Q: The target is ferrous iron transport protein A from Eubacteriales, with this sequence: MELGLDAMAPGQRGRIATLVGSGPMARRLGDLGFVQGTGITCLYRSPAGDPTAYGIRGTVIALRKQDAARVRVRL

The starting nanobody is: QVQLQESGGGLVQAGGSLRLSCAASGRTSGIVAMAWFRQTPGKEREFVAAIILSNDKTLYADSVKGRLTISRGNAKNTVSLQMNVLKPDDTAVYYCAALVIRRDDISAYWGQGTQVTVSS

Backbone model:
Amino acid sequence: MELGLDAMAPGQRGRIATLVGSGPMARRLGDLGFVQGTGITCLYRSPAGDPTAYGIRGTVIALRKQDAARVRVRL
Amino acid sequence: QVQLQESGGGLVQAGGSLRLSCAASGRTSGIVAMAWFRQTPGKEREFVAAIILSNDKTLYADSVKGRLTISRGNAKNTVSLQMNVLKPDDTAVYYCAALVIRRDDISAYWGQGTQVTVSS
């Protein structure tokens, strides 16, 4: 099952399928490890619904929904 | 600034148990979750377990589910990791992390780690 990273709920784990788009944010996400095959876990979503914290490559990265939506994940 | 101190690591035989503790100090307002990660030499640090402090919801990596348990400690902003039925593959440095929300941003703070060694 494939979905946008923004739709991933806390406790779900998956692997990065693709990173959509181009430009500075897409490059930054790629540098942080949002590339095909990388494991990712959704750790915490703010009560306001944004941002969401993810575990990736042994670090924790917080993303807002608009940036997370650039990333497709396979559960 | 949040400081984290891990304790409870050590050497244990396979099948044995250990209990790790982590205490957060400093500017601890805004801590929303605490977590354990672990790292073996030459590998990336990996997620182990997390607990959301508002409702005690827990999350676990598949590799540790059923054997490791994260829980709140007795002191504020303290968590424990109960480690049962330990395997040599559980040998790693275990790091505590705190997730802190401030003005709708989330940052992670990390401890220095505590060594767990499981001998066969």

A: All structures and effects discussed here are computed predictions for the binding interface, not measurements.

Q: Numbering sequentially along each chain, what does D104→E/D105→R in the nanobody's CDR3 do?

A: Predicted binding is essentially unchanged, so neither mutation is kept. The longer E104 retains a backbone hydrogen bond to target R64 and adds a salt bridge with it, while R105 loses aspartate's faint contact with target P51 and A62. The effects may cancel.

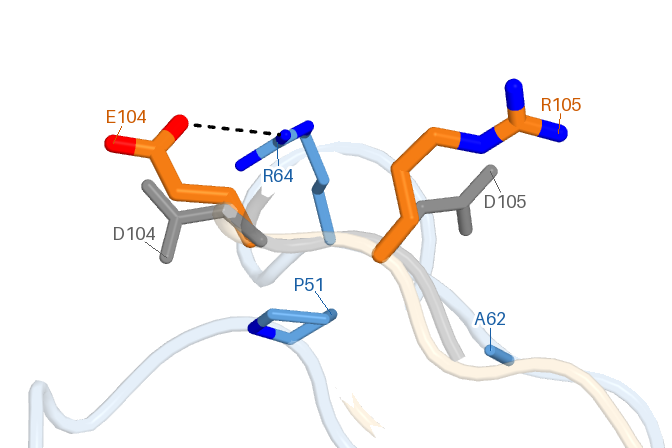
D104→E/D105→R is shown with old side chains in gray, new ones in orange, and target P51, A62 and R64 in blue. In every panel, a dashed line is a polar contact in that particular model; the discussion ignores those that don't recur across predictions.

Q: What about A33→M/D104→G, in CDR1 and CDR3?

A: This pair is expected to help, and the variant becomes the parent sequence. Alanine has no lasting contact, whereas methionine reaches target L43 and Y44, plausibly burying hydrophobic surface. Glycine only grazes target P51 and R64, but the binder's neighboring D105 now forms a salt bridge with R64. Binder F47 loses contact with target T41. Either mutation could be responsible for the gain.

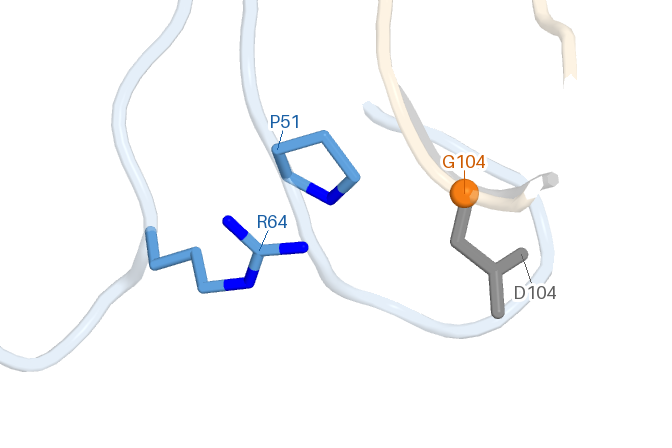
D104→G is shown with target P51 and R64.

Q: How does V32→D in CDR1 fare?

A: Predicted binding is sharply reduced, and valine stays. Both side chains lie against target Y44, but aspartate probably pays heavily for shedding water from its charge beside an aromatic ring.

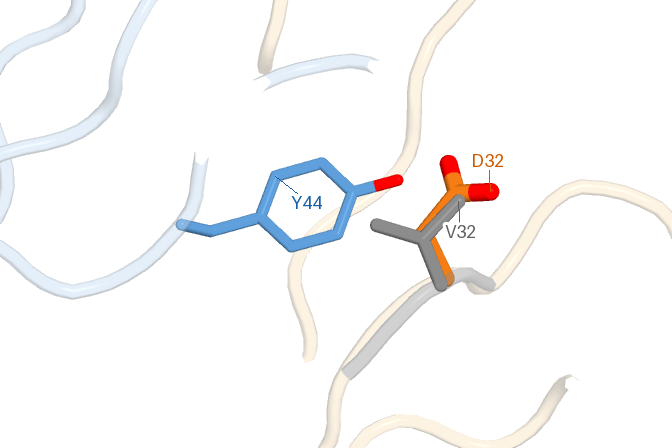
V32→D appears beside target Y44.

Q: And I52→V in CDR2?

A: Predicted binding improves, so V52 joins the parent sequence. Valine rests against target Y44 just as isoleucine does. The smaller side chain may fit more comfortably, though the contacts alone don't explain the gain.

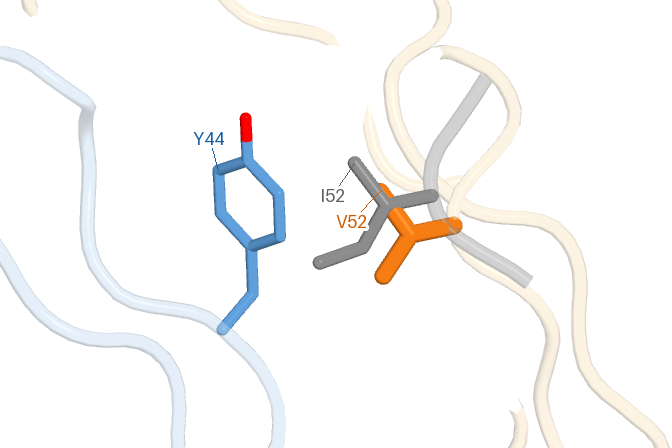
I52→V is drawn with target Y44.

Q: What happens with M33→A/S54→R, in CDR1 and CDR2?

A: It is expected to hurt badly and is dropped. Methionine's packing against target L43 and Y44 dwindles to a light touch on Y44. Arginine, replacing a serine with no stable contact, merely brushes target P47. Losing methionine is the likelier cause, although the variant doesn't isolate it.

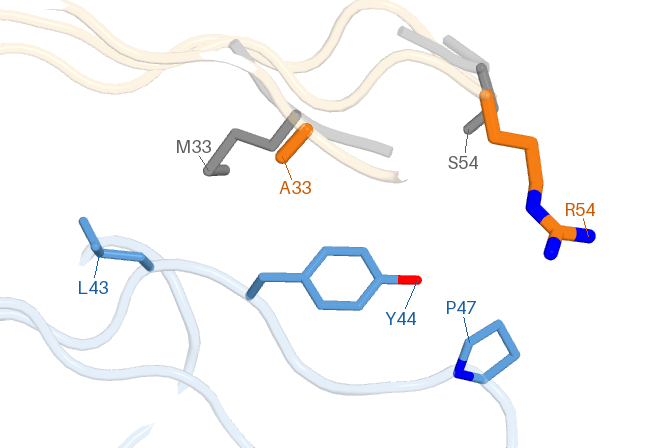
M33→A/S54→R is shown with target L43, Y44 and P47.

Q: What does V52→I/I101→L do, across CDR2 and CDR3?

A: It leaves predicted binding about level, and the parent sequence stands. Binder position 52 still meets target Y44, while 101 trades packing against target Y44 and S46 for glancing contact with S46 and P47. Since restoring I52 undoes a gain, leucine may be compensating.

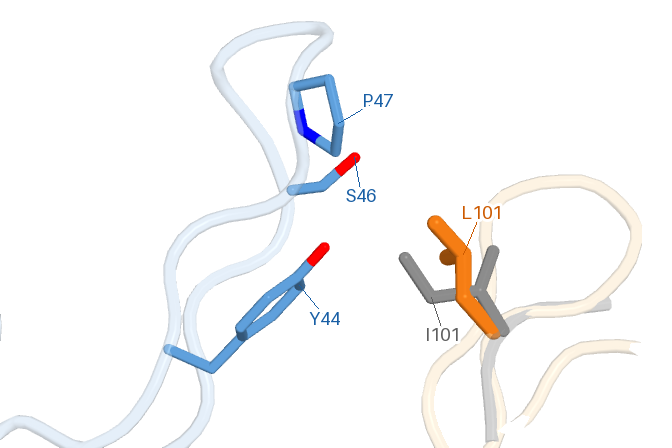
I101→L appears with target Y44, S46 and P47.

Q: And L99→I/I101→V, both in CDR3?

A: Predicted binding is greatly reduced, so both are discarded. Isoleucine keeps leucine's contact with target V60, but branches closer to the backbone and may fit poorly. The shorter V101 loses target S46 and only skims Y44. Either could contribute.

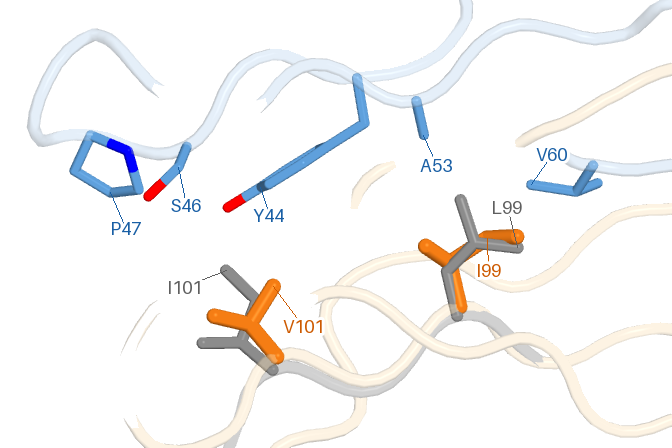
L99→I/I101→V is drawn with target Y44, S46, P47, A53 and V60.

Q: How about L59→Q/L99→F, in CDR2 and CDR3?

A: This variant is expected to hurt considerably and is set aside. Glutamine exchanges leucine's contact with target G11 for a hydrogen bond to the backbone of target L43. Phenylalanine reaches L43 as well as target V60. The ring may crowd the site, or burying glutamine's amide may cost more than its bond repays.

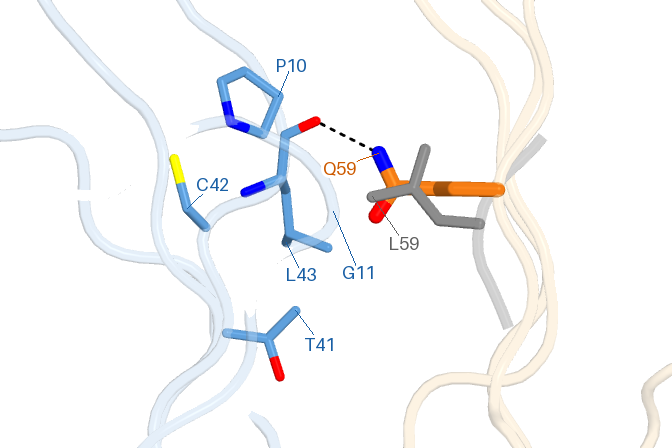
L59→Q is shown with target P10, G11, T41, C42 and L43.

Q: What comes of L59→I/I101→V?

A: There is no clear change in predicted binding, and neither is adopted. I59 adds target L43 to the G11 contact, while V101 loosens against target Y44 and S46, so a gain may offset a loss. V101 being tolerated here casts suspicion on L99→I in the earlier pair.

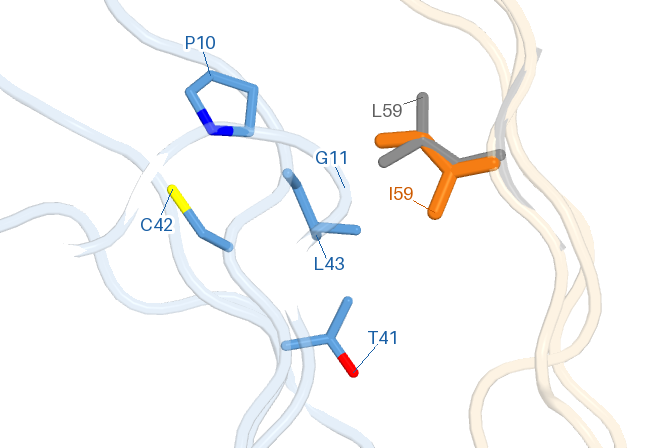
L59→I appears with target P10, G11, T41, C42 and L43.

Q: Back in CDR1, what does V32→Q do?

A: It reduces predicted binding, so valine remains. Glutamine keeps the contact with target Y44 and even hydrogen bonds to it. A compact nonpolar side chain seems to be worth more here than that bond.

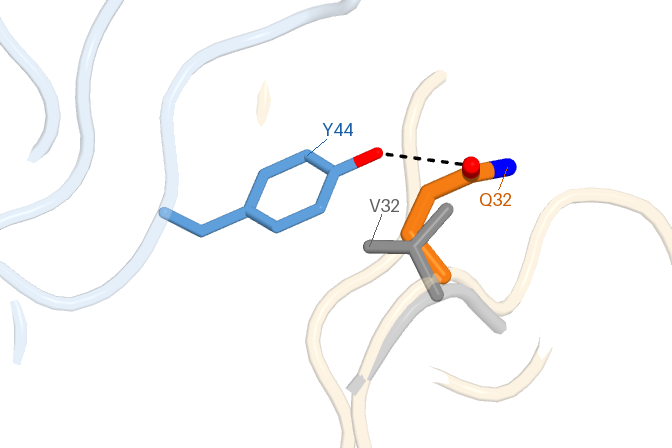
V32→Q is drawn beside target Y44.

Q: What about the combination L59→I/I101→L?

A: Predicted binding is improved, and both enter the parent sequence. I59 extends its hydrophobic reach from target G11 to L43, while L101 sits against target S46 and gives up Y44. This variant differs from L59→I/I101→V only at 101, so leucine appears to suit that spot better than valine, perhaps through its longer reach. The separate contribution of I59 is unknown.

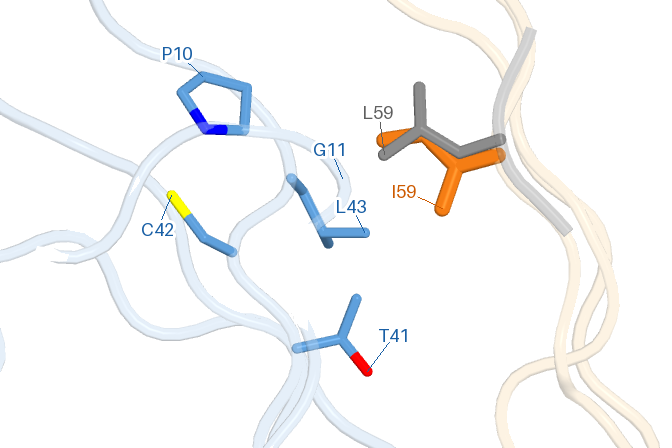
L59→I is shown among target P10, G11, T41, C42 and L43.

Q: Does S107→D in CDR3 matter?

A: It is expected to make little difference and isn't kept. Neither serine nor aspartate holds a contact with the target, so the added charge presumably finds no partner.

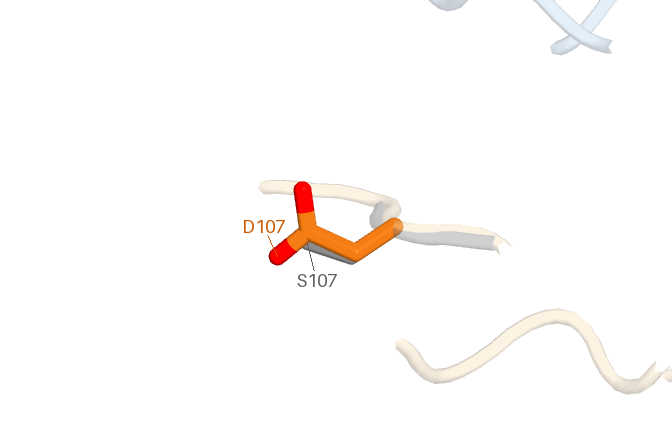
S107→D is shown with no target residue near enough to draw.

Q: And I59→M in CDR2?

A: Predicted binding holds steady, and I59 stays. Methionine covers the same target residues, G11 and L43, suggesting that this patch accepts more than one hydrophobic shape.

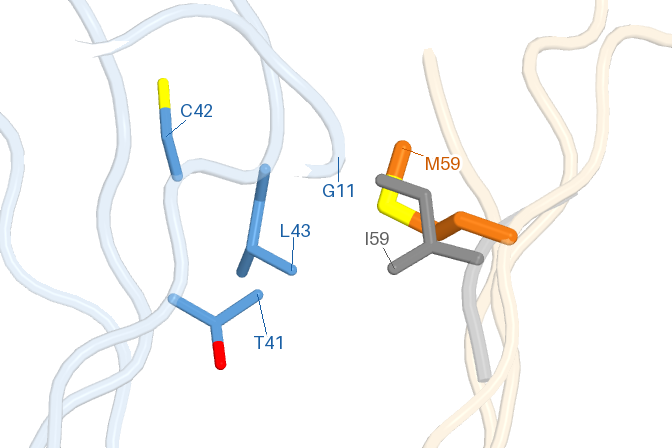
I59→M appears with target G11, T41, C42 and L43.

Q: How does V32→F/M33→L in CDR1 turn out?

A: Predicted binding is strongly reduced, and the pair is rejected. F32 still meets target Y44, but L33 loses Y44 and keeps only target L43. Despite some new contacts elsewhere, binder L101, I106 and A108 come away from target S46, A53 and V60, respectively. A bulky ring beside a branched leucine may disturb how the loops settle.

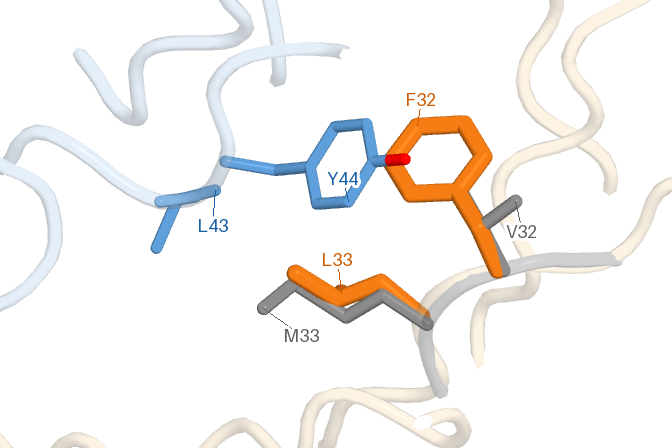
V32→F/M33→L is drawn with target L43 and Y44.

Q: What of V32→H/G104→L, in CDR1 and CDR3?

A: It is expected to hurt a great deal, so the parent sequence is retained. Histidine stays against target Y44 and adds a hydrogen bond, as glutamine does. In the current parent sequence, G104's backbone hydrogen bonds to target R64. Leucine only grazes target P51 and R64, and binder D105 loses its salt bridge too. Both the polar ring and the loss of glycine's flexibility could be costly.

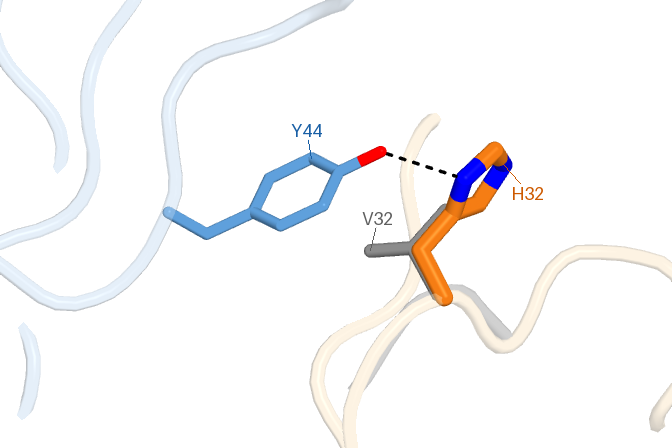
V32→H is shown beside target Y44.

Q: And V32→I/L99→N, in the same loops?

A: Predicted binding is severely reduced, and neither is carried forward. The variant can't be placed reliably on the target, so its contacts offer no explanation. In the parent sequence, V32 meets target Y44 and L99 meets target V60. Polar asparagine would plausibly suit V60 poorly, but I32 may share the blame.

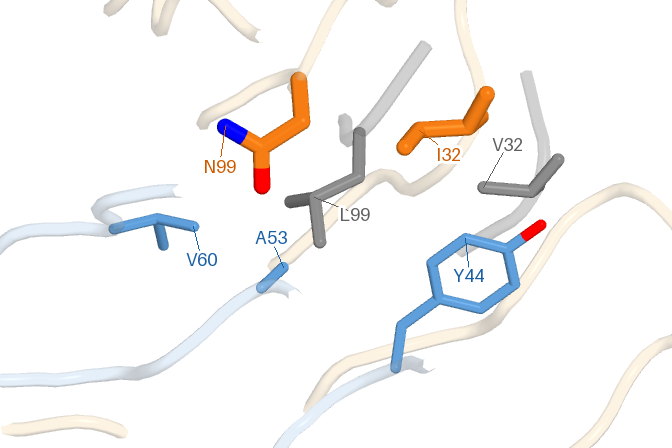
V32→I/L99→N appears with target Y44, A53 and V60.

Q: What does L101→T/D105→W do in CDR3?

A: Predicted binding is about the same, so the parent sequence stands. Threonine loses leucine's contact with target S46. Tryptophan gives up the salt bridge to spread across target P51, A62, L63 and R64, and binder G104 loses its hydrogen bond to R64. The new packing may roughly repay those losses.

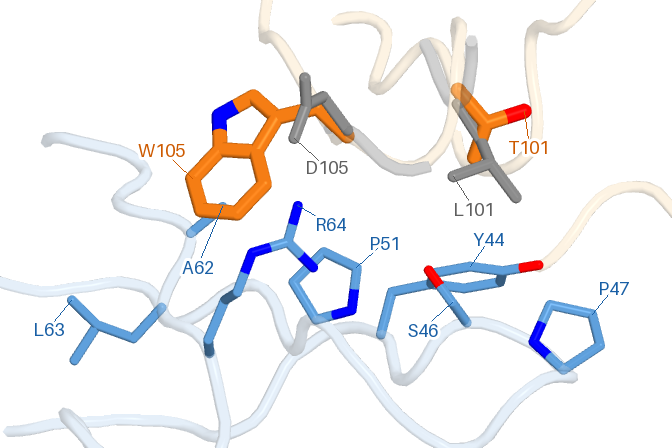
L101→T/D105→W is drawn with target residues including S46, P51, A62, L63 and R64.

Q: How about L99→I/D105→P, also in CDR3?

A: This pair is expected to hurt substantially and is not kept. I99 still touches target V60, while proline replaces the salt bridge to target R64 with a backbone hydrogen bond to target A62. The binder shifts, gaining some contacts but losing G104's bond to R64 and I106's packing against target P51. Proline may reshape the loop, though L99→I is again a suspect.

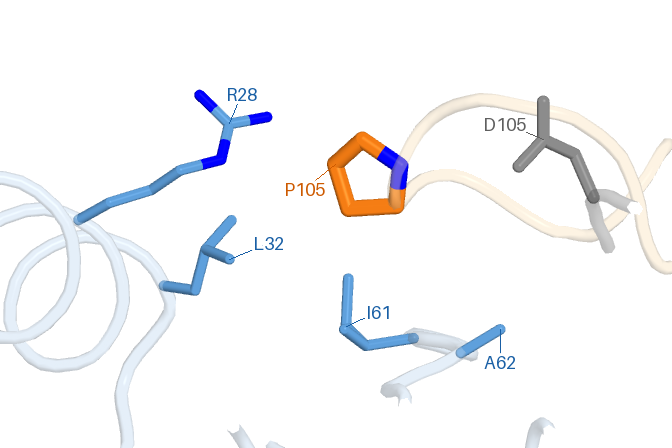
D105→P is shown with target R28, L32, I61 and A62, with the old binder overlaid on the new pose.

Q: Which design comes out best overall?

A: The one carrying A33→M/I52→V/L59→I/I101→L/D104→G. Its predicted binding is greatly improved over the start, and its interface is modelled with confidence. Its sequence is: QVQLQESGGGLVQAGGSLRLSCAASGRTSGIVMMAWFRQTPGKEREFVAAIVLSNDKTIYADSVKGRLTISRGNAKNTVSLQMNVLKPDDTAVYYCAALVLRRGDISAYWGQGTQVTVSS

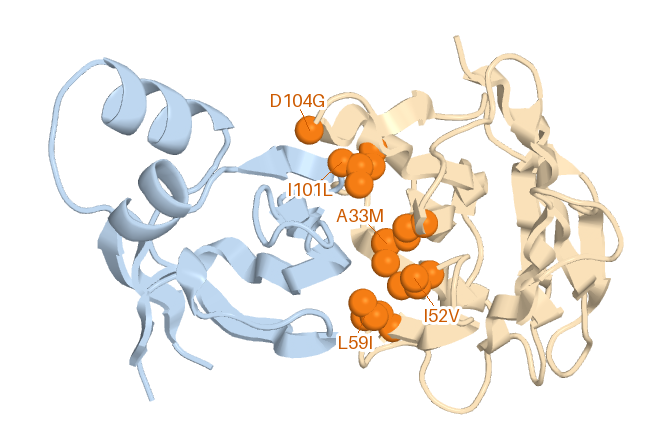
The whole final complex shows the target in pale blue and the binder in pale orange, with side chains that differ from the start as orange spheres.

Q: What does this target want from a binder?

A: The predictions favor closely fitted hydrophobic side chains around target L43 and Y44: compact valines at binder positions 32 and 52, a flexible methionine at 33, and isoleucine or methionine at 59, supported by framework F47. Target V60 is covered by binder F37, L99 and A108. Leucine looks safest at 99, since every variant replacing it has much weaker predicted binding, though each carries another mutation too. Alongside I59, leucine is preferred to valine at 101, next to target S46.

The target's arginines take acidic partners in the model, with binder E44 pairing with R57, D62 with R13, and D105 with R64. Glycine at binder position 104 may assist that last pairing, and broad tryptophan packing at 105 may substitute for it.

The predictions argue against charged or polar side chains at binder position 32 and, less directly, against a bulky ring there, a shorter residue at 33, or proline at 105. They favor preserving the nonpolar fit over disturbing it for an extra hydrogen bond.